The starting design was a nanobody whose three CDR loops, with some help from the framework, lay across the helices of a tetratricopeptide repeat protein from Fusobacterium necrophorum, possibly a single domain of it. All structures and binding effects here came from computation rather than measurement.

Target: MNKAIDLADDIVSVTQAYCILGEYYFIHRNYQEAFSCFSWILDRAEDLEEEFDDLLSEEINRADVLLELMERYSLHG

Starting nanobody, numbered sequentially rather than by an antibody scheme: QVQLVESGGGLVQAGGSLRLSCAASGFTERPSMMRWYRQAPGKEREWVAAIFVRRGKPYYADSVKGRFTISRDNAKNTVYLQMNSLKPEDTAVYYCNVVEMGPYPSYDQYWGQGTQVTVSA

Structure prediction before any mutation:
Amino acid sequence: MNKAIDLADDIVSVTQAYCILGEYYFIHRNYQEAFSCFSWILDRAEDLEEEFDDLLSEEINRADVLLELMERYSLHG
Amino acid sequence: QVQLVESGGGLVQAGGSLRLSCAASGFTERPSMMRWYRQAPGKEREWVAAIFVRRGKPYYADSVKGRFTISRDNAKNTVYLQMNSLKPEDTAVYYCNVVEMGPYPSYDQYWGQGTQVTVSA
Repeated sequence: MNKAIDLADDIVSVTQAYCILGEYYFIHRNYQEAFSCFSWILDRAEDLEEEFDDLLSEEINRADVLLELMERYSLHG
Repeated sequence: QVQLVESGGGLVQAGGSLRLSCAASGFTERPSMMRWYRQAPGKEREWVAAIFVRRGKPYYADSVKGRFTISRDNAKNTVYLQMNSLKPEDTAVYYCNVVEMGPYPSYDQYWGQGTQVTVSA
């Protein structure tokens, strides 16, 4: 299942998928993998907001909250 | 080769201020997130502050909120930590950390050499 994600038409779907996958990793205490997913989203948040306005605001906010929590409690694996 | 150059540490009296700098270079693409950690003698290294370079949103540990400010100078690829109202408890070696994201959810981390901050009573 993988990750050769087609960026042309599906950046919205990819972002939603990484948010879900990041939460899955977080719940299962796979913190390095969760950090990777959330950091991917947050590194691109400005671009996503410029292109799609508020469409992905929930994903960005969730990544933001969980990444900050992982930083505060040193949950990087 | 990624290089991080920290500066701005020193000795200061309680209540004083210092500004740390971390200049980053040598990335394949660009830094994604820049962070400050600190480690006092005999203690675990602790996270202090972070900023996503493009997004510009800062994050702070509770112990420094309201006193420290992280910022970035886009023209110089440099991150700063402005430290105000310093306390003896802030005495530590401060380390710059950089996260570089790939095109997929994967990342590398890089650490600076550290700069000493000593706050006297």

CDR3 covered an aromatic patch formed by the target's Y18, F35 and W40. CDR1 and CDR2 set basic side chains against target acids D43, D47, D64 and E71, while framework W47 lay on target E71 and R72.

The first design changed F to Q at position 52, Y to F at 59, V to I at 99 and Y to L at 107. F52 had rested on target S39, L42, D43 and L67, Y59 had hydrogen-bonded to target D64, and V99 and Y107 had touched target F35. Predicted affinity fell sharply, leaving no reliable pose. Losing two rings and a hydroxyl may have loosened several anchors together.

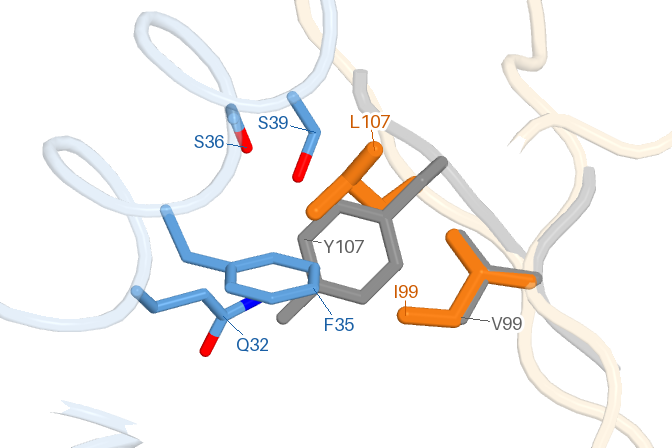
Y to L at 107 and V to I at 99, overlaid near target F35 and S36, with old side chains gray, new ones orange and target residues blue. Throughout, dashed lines are the polar contacts of just the one model drawn; the text follows the consensus of the predictions, so the two can differ.

Again from the start came R to Q at position 35, R to Y at 54 and P to L at 105. The arginines had paired with target E71 and D47, and the proline had nestled against target Y18, S36, C37 and W40. Binding was predicted to weaken greatly. No placement was convincing, perhaps because two salt bridges and a compact ring vanished at once.

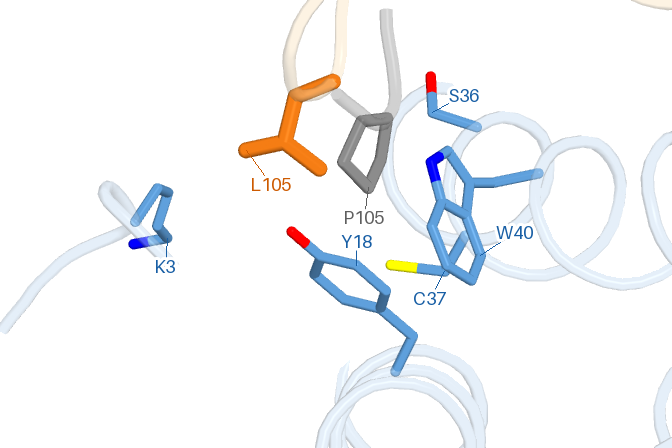
P to L at 105, overlaid near target Y18, S36, C37 and W40.

Another design combined R to S at position 35 and P to L at 105, the same two contact sites, with G to W at 102, which had only grazed target W40 and R44. Predicted affinity dropped steeply, and the pose was uncertain. Besides the lost charge, two bulkier residues may have distorted CDR3.

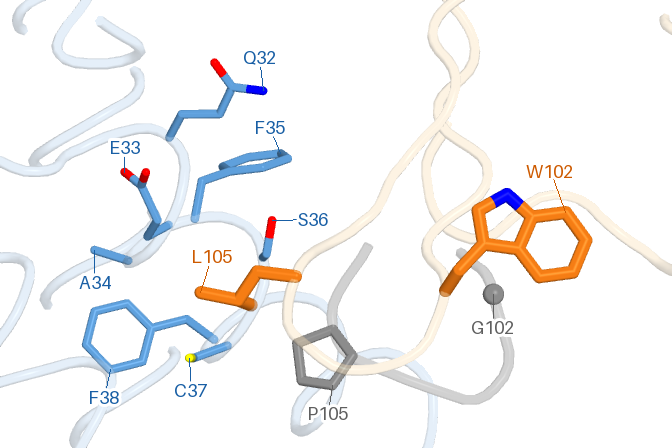
P to L at 105 and G to W at 102, overlaid near target residues Q32 to F38.

Next came R to G at position 55 and Y to N at 59, both partners of target D64, with M to Y at 101, which had lain on target S39 and W40. These were predicted to weaken binding severely, with no dependable pose. The grip on D64 probably suffered, and a rigid ring may have fitted less well than flexible methionine.

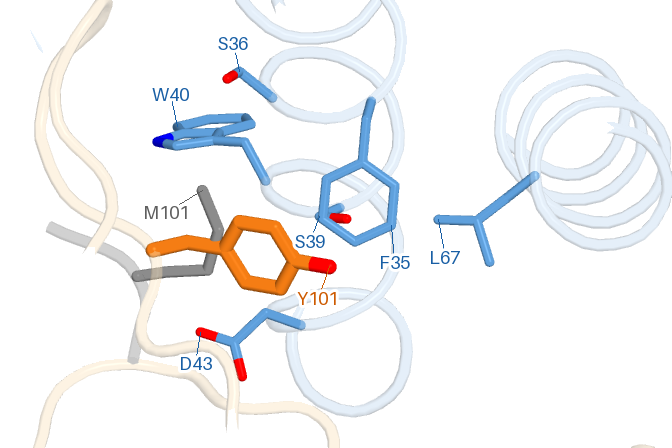
M to Y at 101, overlaid near target S36, S39 and W40.

Y to L at position 59, Y to F at 104 and Y to R at 107 replaced three tyrosines. They had respectively touched target D64 and E68, brushed Y18 and W40, and covered Q32, F35 and S36. Predicted affinity fell. F104 gained packing on target Y18, L21, S36 and C37, but L59 lost the hydrogen bond and R107 kept only target F35. Those losses apparently outweighed the gain.

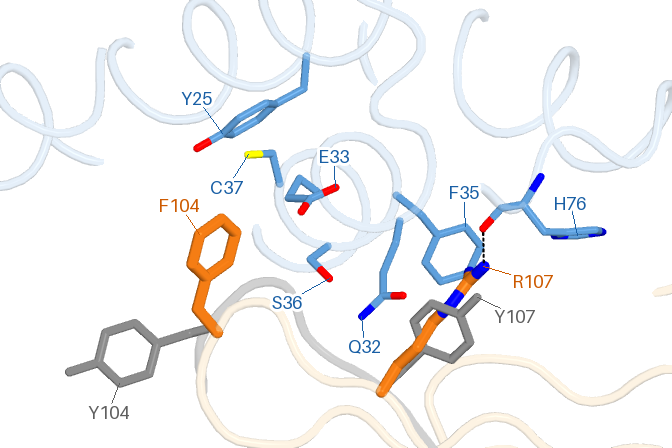
Y to F at 104 and Y to R at 107 near target F35, S36 and C37, with the old binder overlaid.

The following design changed M to Y at position 33, P to D at 103 and S to T at 106. M33 had touched target F35 and E71, the backbone of P103 had hydrogen-bonded to target W40, and S106 had skimmed target S36. Predicted affinity rose, making this the best design so far. Y33 kept both contacts, reached target L67 and hydrogen-bonded to E71, while the other two positions behaved as before. Tyrosine suits a greasy patch edged by an acid and was the likeliest contributor, though it was not tested alone.

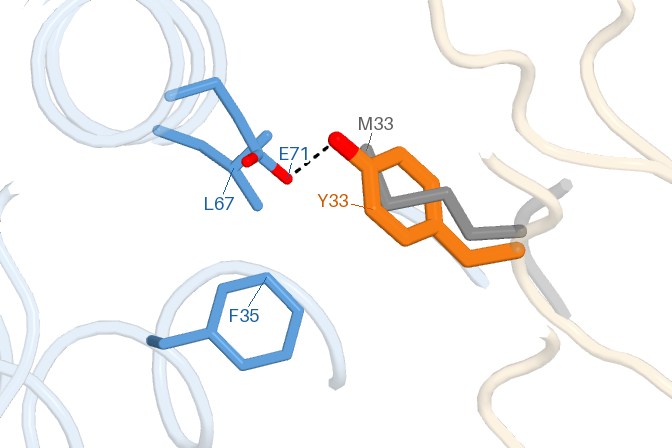
M to Y at 33 beside target F35, L67 and E71.

Onto that design went S to R at position 32, R to K at 54 and Y to R at 107, whose old side chains had met target D43, D47, and F35 and S36, respectively. Binding was predicted to weaken. K54 kept its salt bridge, and R32 formed one with D43 but approached the like charge of target R44. R107 touched only target Q32, and the hydrogen bond from D103 to target W40 disappeared, suggesting that CDR3 had loosened.

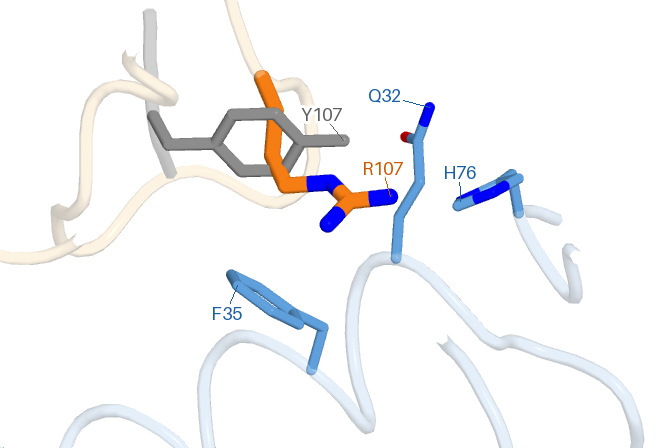
Y to R at 107 near target Q32, F35 and H76, with the old binder overlaid.

S to A at position 32, F to Y at 52, Y to K at 59 and G to S at 102 came together. The old residues had contacted target D43, the L42 and L67 patch, D64 and, through the backbone, R44. Predicted affinity plunged, and no pose was trustworthy. An added hydroxyl at 52 may have crowded the leucines, but the other substitutions clouded that reading.

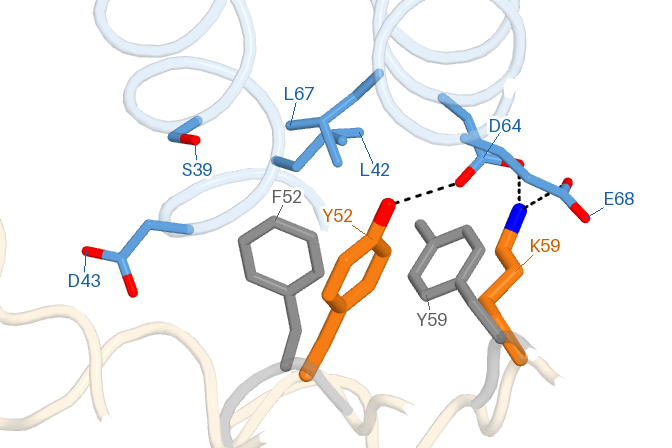
F to Y at 52 and Y to K at 59 near target L42, D64, L67 and E68.

A further design made R to Y at position 35, F to Y at 52, D to H at 103 and P to Y at 105. These sites had held target E71, the two leucines, W40 and the surface around C37. It was predicted to weaken binding markedly and found no clear placement. Larger rings plausibly overfilled close contacts, and the salt bridge to E71 was no longer possible.

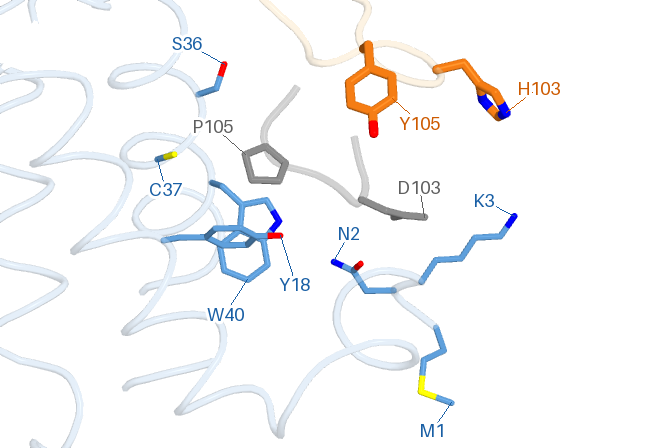
P to Y at 105 and D to H at 103, overlaid near target Y18, C37 and W40.

F to I at position 52 and P to N at 105 altered those two packing sites, alongside R to N at 55 and K to E at 57, both formerly paired with target D64. Predicted affinity fell far, with the pose unresolved. Glutamate facing D64 would be expected to repel it, compounding any lost packing.

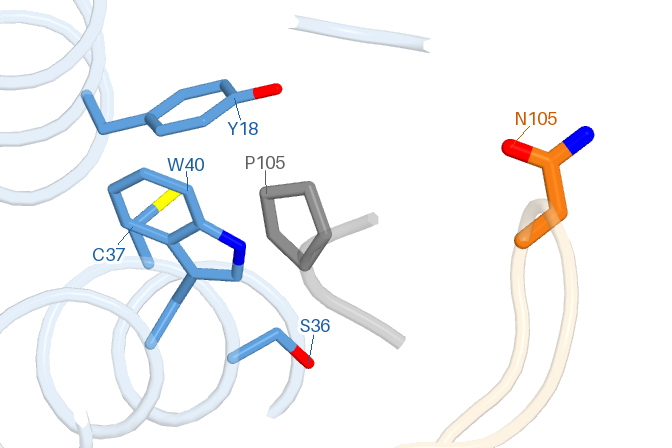
P to N at 105, overlaid near target Y18, S36, C37 and W40.

Then came Y to M at position 33 and V to Y at 99, both on target F35, with Y to G at 104 and T to D at 106, which had lightly touched target W40 and S36. Binding was predicted to weaken drastically, without a settled pose. Tyrosine may have been too large for the valine's place, and glycine may have slackened the loop.

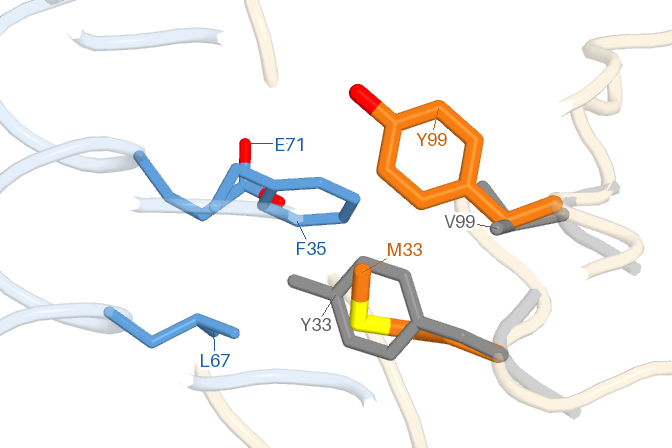
Y to M at 33 and V to Y at 99, overlaid near target F35, L67 and E71.

S to R at position 32 and Y to R at 33 replaced neighbors that had lain on target D43 and on target F35, L67 and E71. A large fall in predicted affinity followed, and the placement became doubtful. R32 had allowed a pose earlier, so suspicion fell more on R33, a charged group where a ring had covered hydrophobic surface.

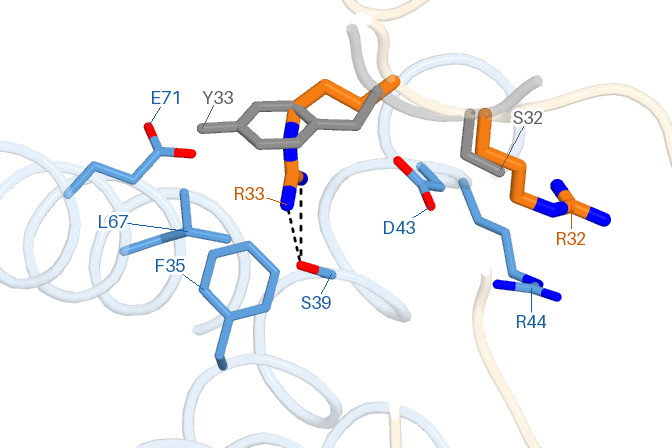
Y to R at 33 and S to R at 32 near target F35, D43, R44 and E71.

Another design took Y to M at position 33, R to K at 54, R to Y at 55 and Y to D at 104. Y33 had bridged target F35, L67 and E71, the arginines had paired with target D47 and D64, and Y104 had brushed target W40. Predicted affinity stayed about level, so nothing was kept. M33 retained only F35, whereas Y55 lay on target L42, A45 and E46 and hydrogen-bonded to E49. Gain and loss may have cancelled, with K54 and D104 preserving the old contacts.

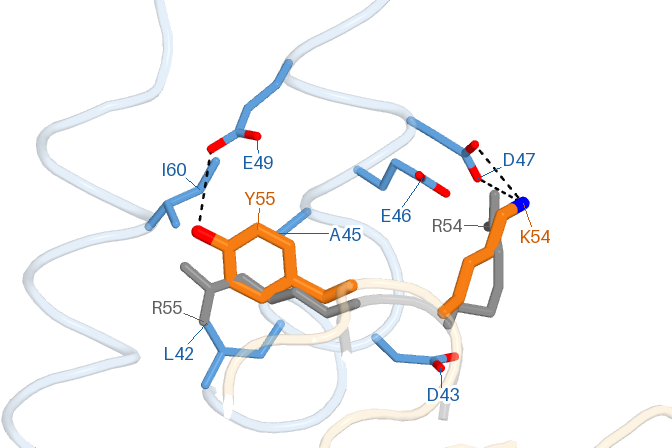
R to Y at 55 and R to K at 54 near target L42, A45, D47 and E49.

Y to W at position 33, F to L at 52 and K to Y at 57 changed both residues touching target L67 and a salt bridge to target D64. This was predicted to weaken binding heavily, and no credible pose emerged. Hydrophobic character alone seemed insufficient, although the lost charge could also have been responsible.

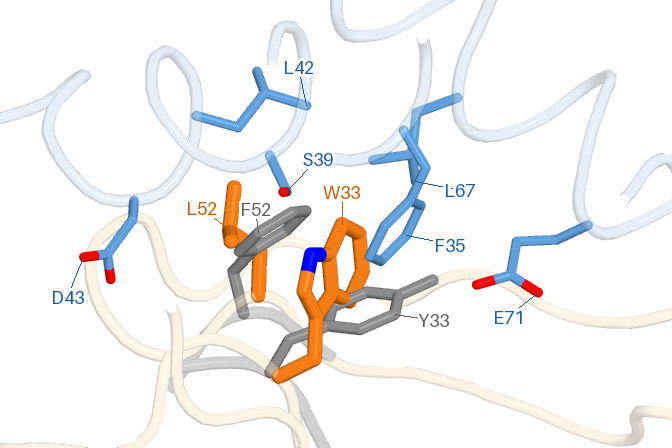
Y to W at 33 and F to L at 52, overlaid near target F35, L42 and L67.

R to Y at position 55, the partner of target D64, was also combined with E to Q at 100, G to S at 102 and Y to T at 104. E100 had made no lasting contact, the backbone of G102 had bonded to target R44, and Y104 had grazed target W40. Predicted affinity rose, and this became the best design so far. Y55 packed along target L42, A45, E46 and E49 and hydrogen-bonded to E49, R54 gained a salt bridge to E46, and the CDR3 contacts changed little. The broader contact of Y55, now with Y33 retained, was a plausible but unisolated cause.

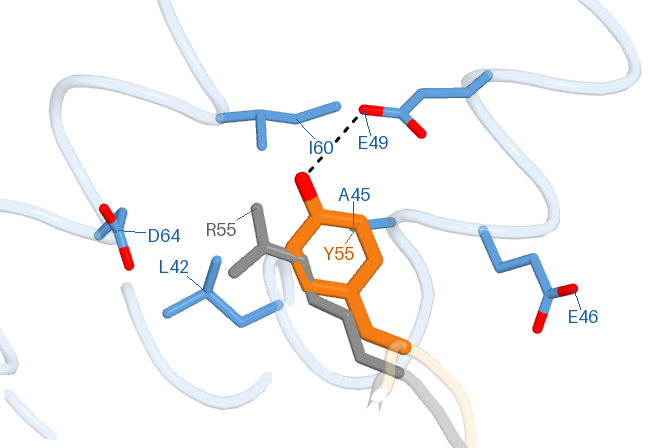
R to Y at 55 among target L42, A45, E46, E49, I60 and D64.

That design then received Y to N at position 33 and P to L at 105, the residues that had covered target F35 and L67 and target Y18 and W40. Predicted affinity collapsed, leaving no reliable pose. Asparagine was probably too short to replace the ring, and every design lacking P105 had fared this badly.

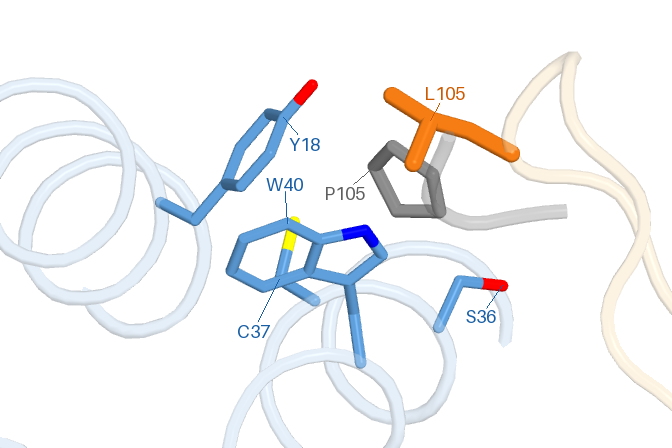
P to L at 105, overlaid near target Y18, S36, C37 and W40.

P to T at position 58 and Q to E at 109 changed two residues with no persistent target contact. They were predicted to strengthen binding and were kept. Neither new residue engaged the target steadily, and R54 lost its hold on target E46, so the contacts did not explain the gain.

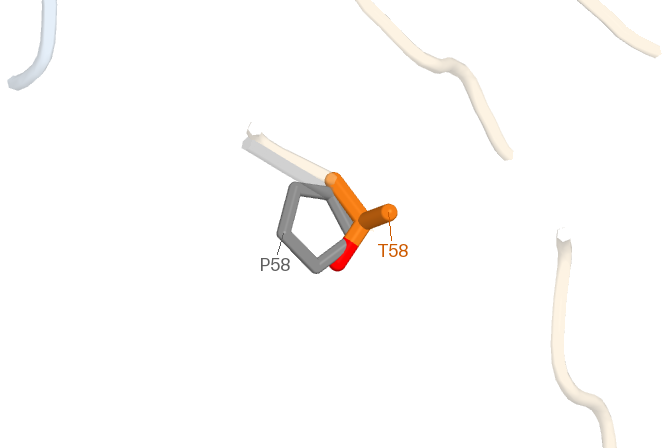
P to T at 58, with no target residue close enough to be drawn.

This was the best design overall, with a confidently modelled interface and predicted affinity far above the start. It carried Y33, Y55, T58, Q100, S102, D103, T104, T106 and E109.

Final nanobody: QVQLVESGGGLVQAGGSLRLSCAASGFTERPSYMRWYRQAPGKEREWVAAIFVRYGKTYYADSVKGRFTISRDNAKNTVYLQMNSLKPEDTAVYYCNVVQMSDTPTYDEYWGQGTQVTVSA

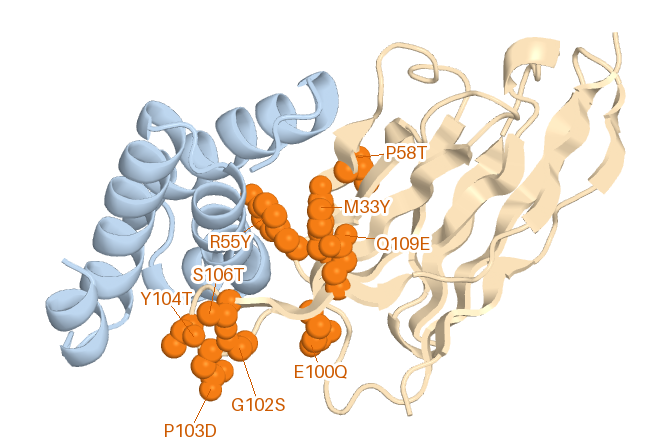
The final complex, with the target pale blue, the binder pale orange and side chains differing from the start as orange spheres.

The predictions favored rings that covered the target's hydrophobic patches while offering a hydroxyl to a nearby acid: binder Y33 for F35, L67 and E71, Y55 for L42, A45, I60 and E49, and Y59 for L67 and D64. They also favored keeping binder F52 on the target's leucines, compact P105 against Y18 and W40, Y107 and small V99 on F35, and flexible M101 across S39 and W40. Around that core, binder R35 and K57 supplied positive charge to target E71 and D64, and small, polar S32 suited target D43.

The things to avoid were replacing binder F52, P105 or R35, and trading the tyrosines at 33, 59 or 107 for charged or smaller residues, even on so acidic a target. Because substitutions always came in groups, these preferences rested on recurring patterns rather than on isolated effects.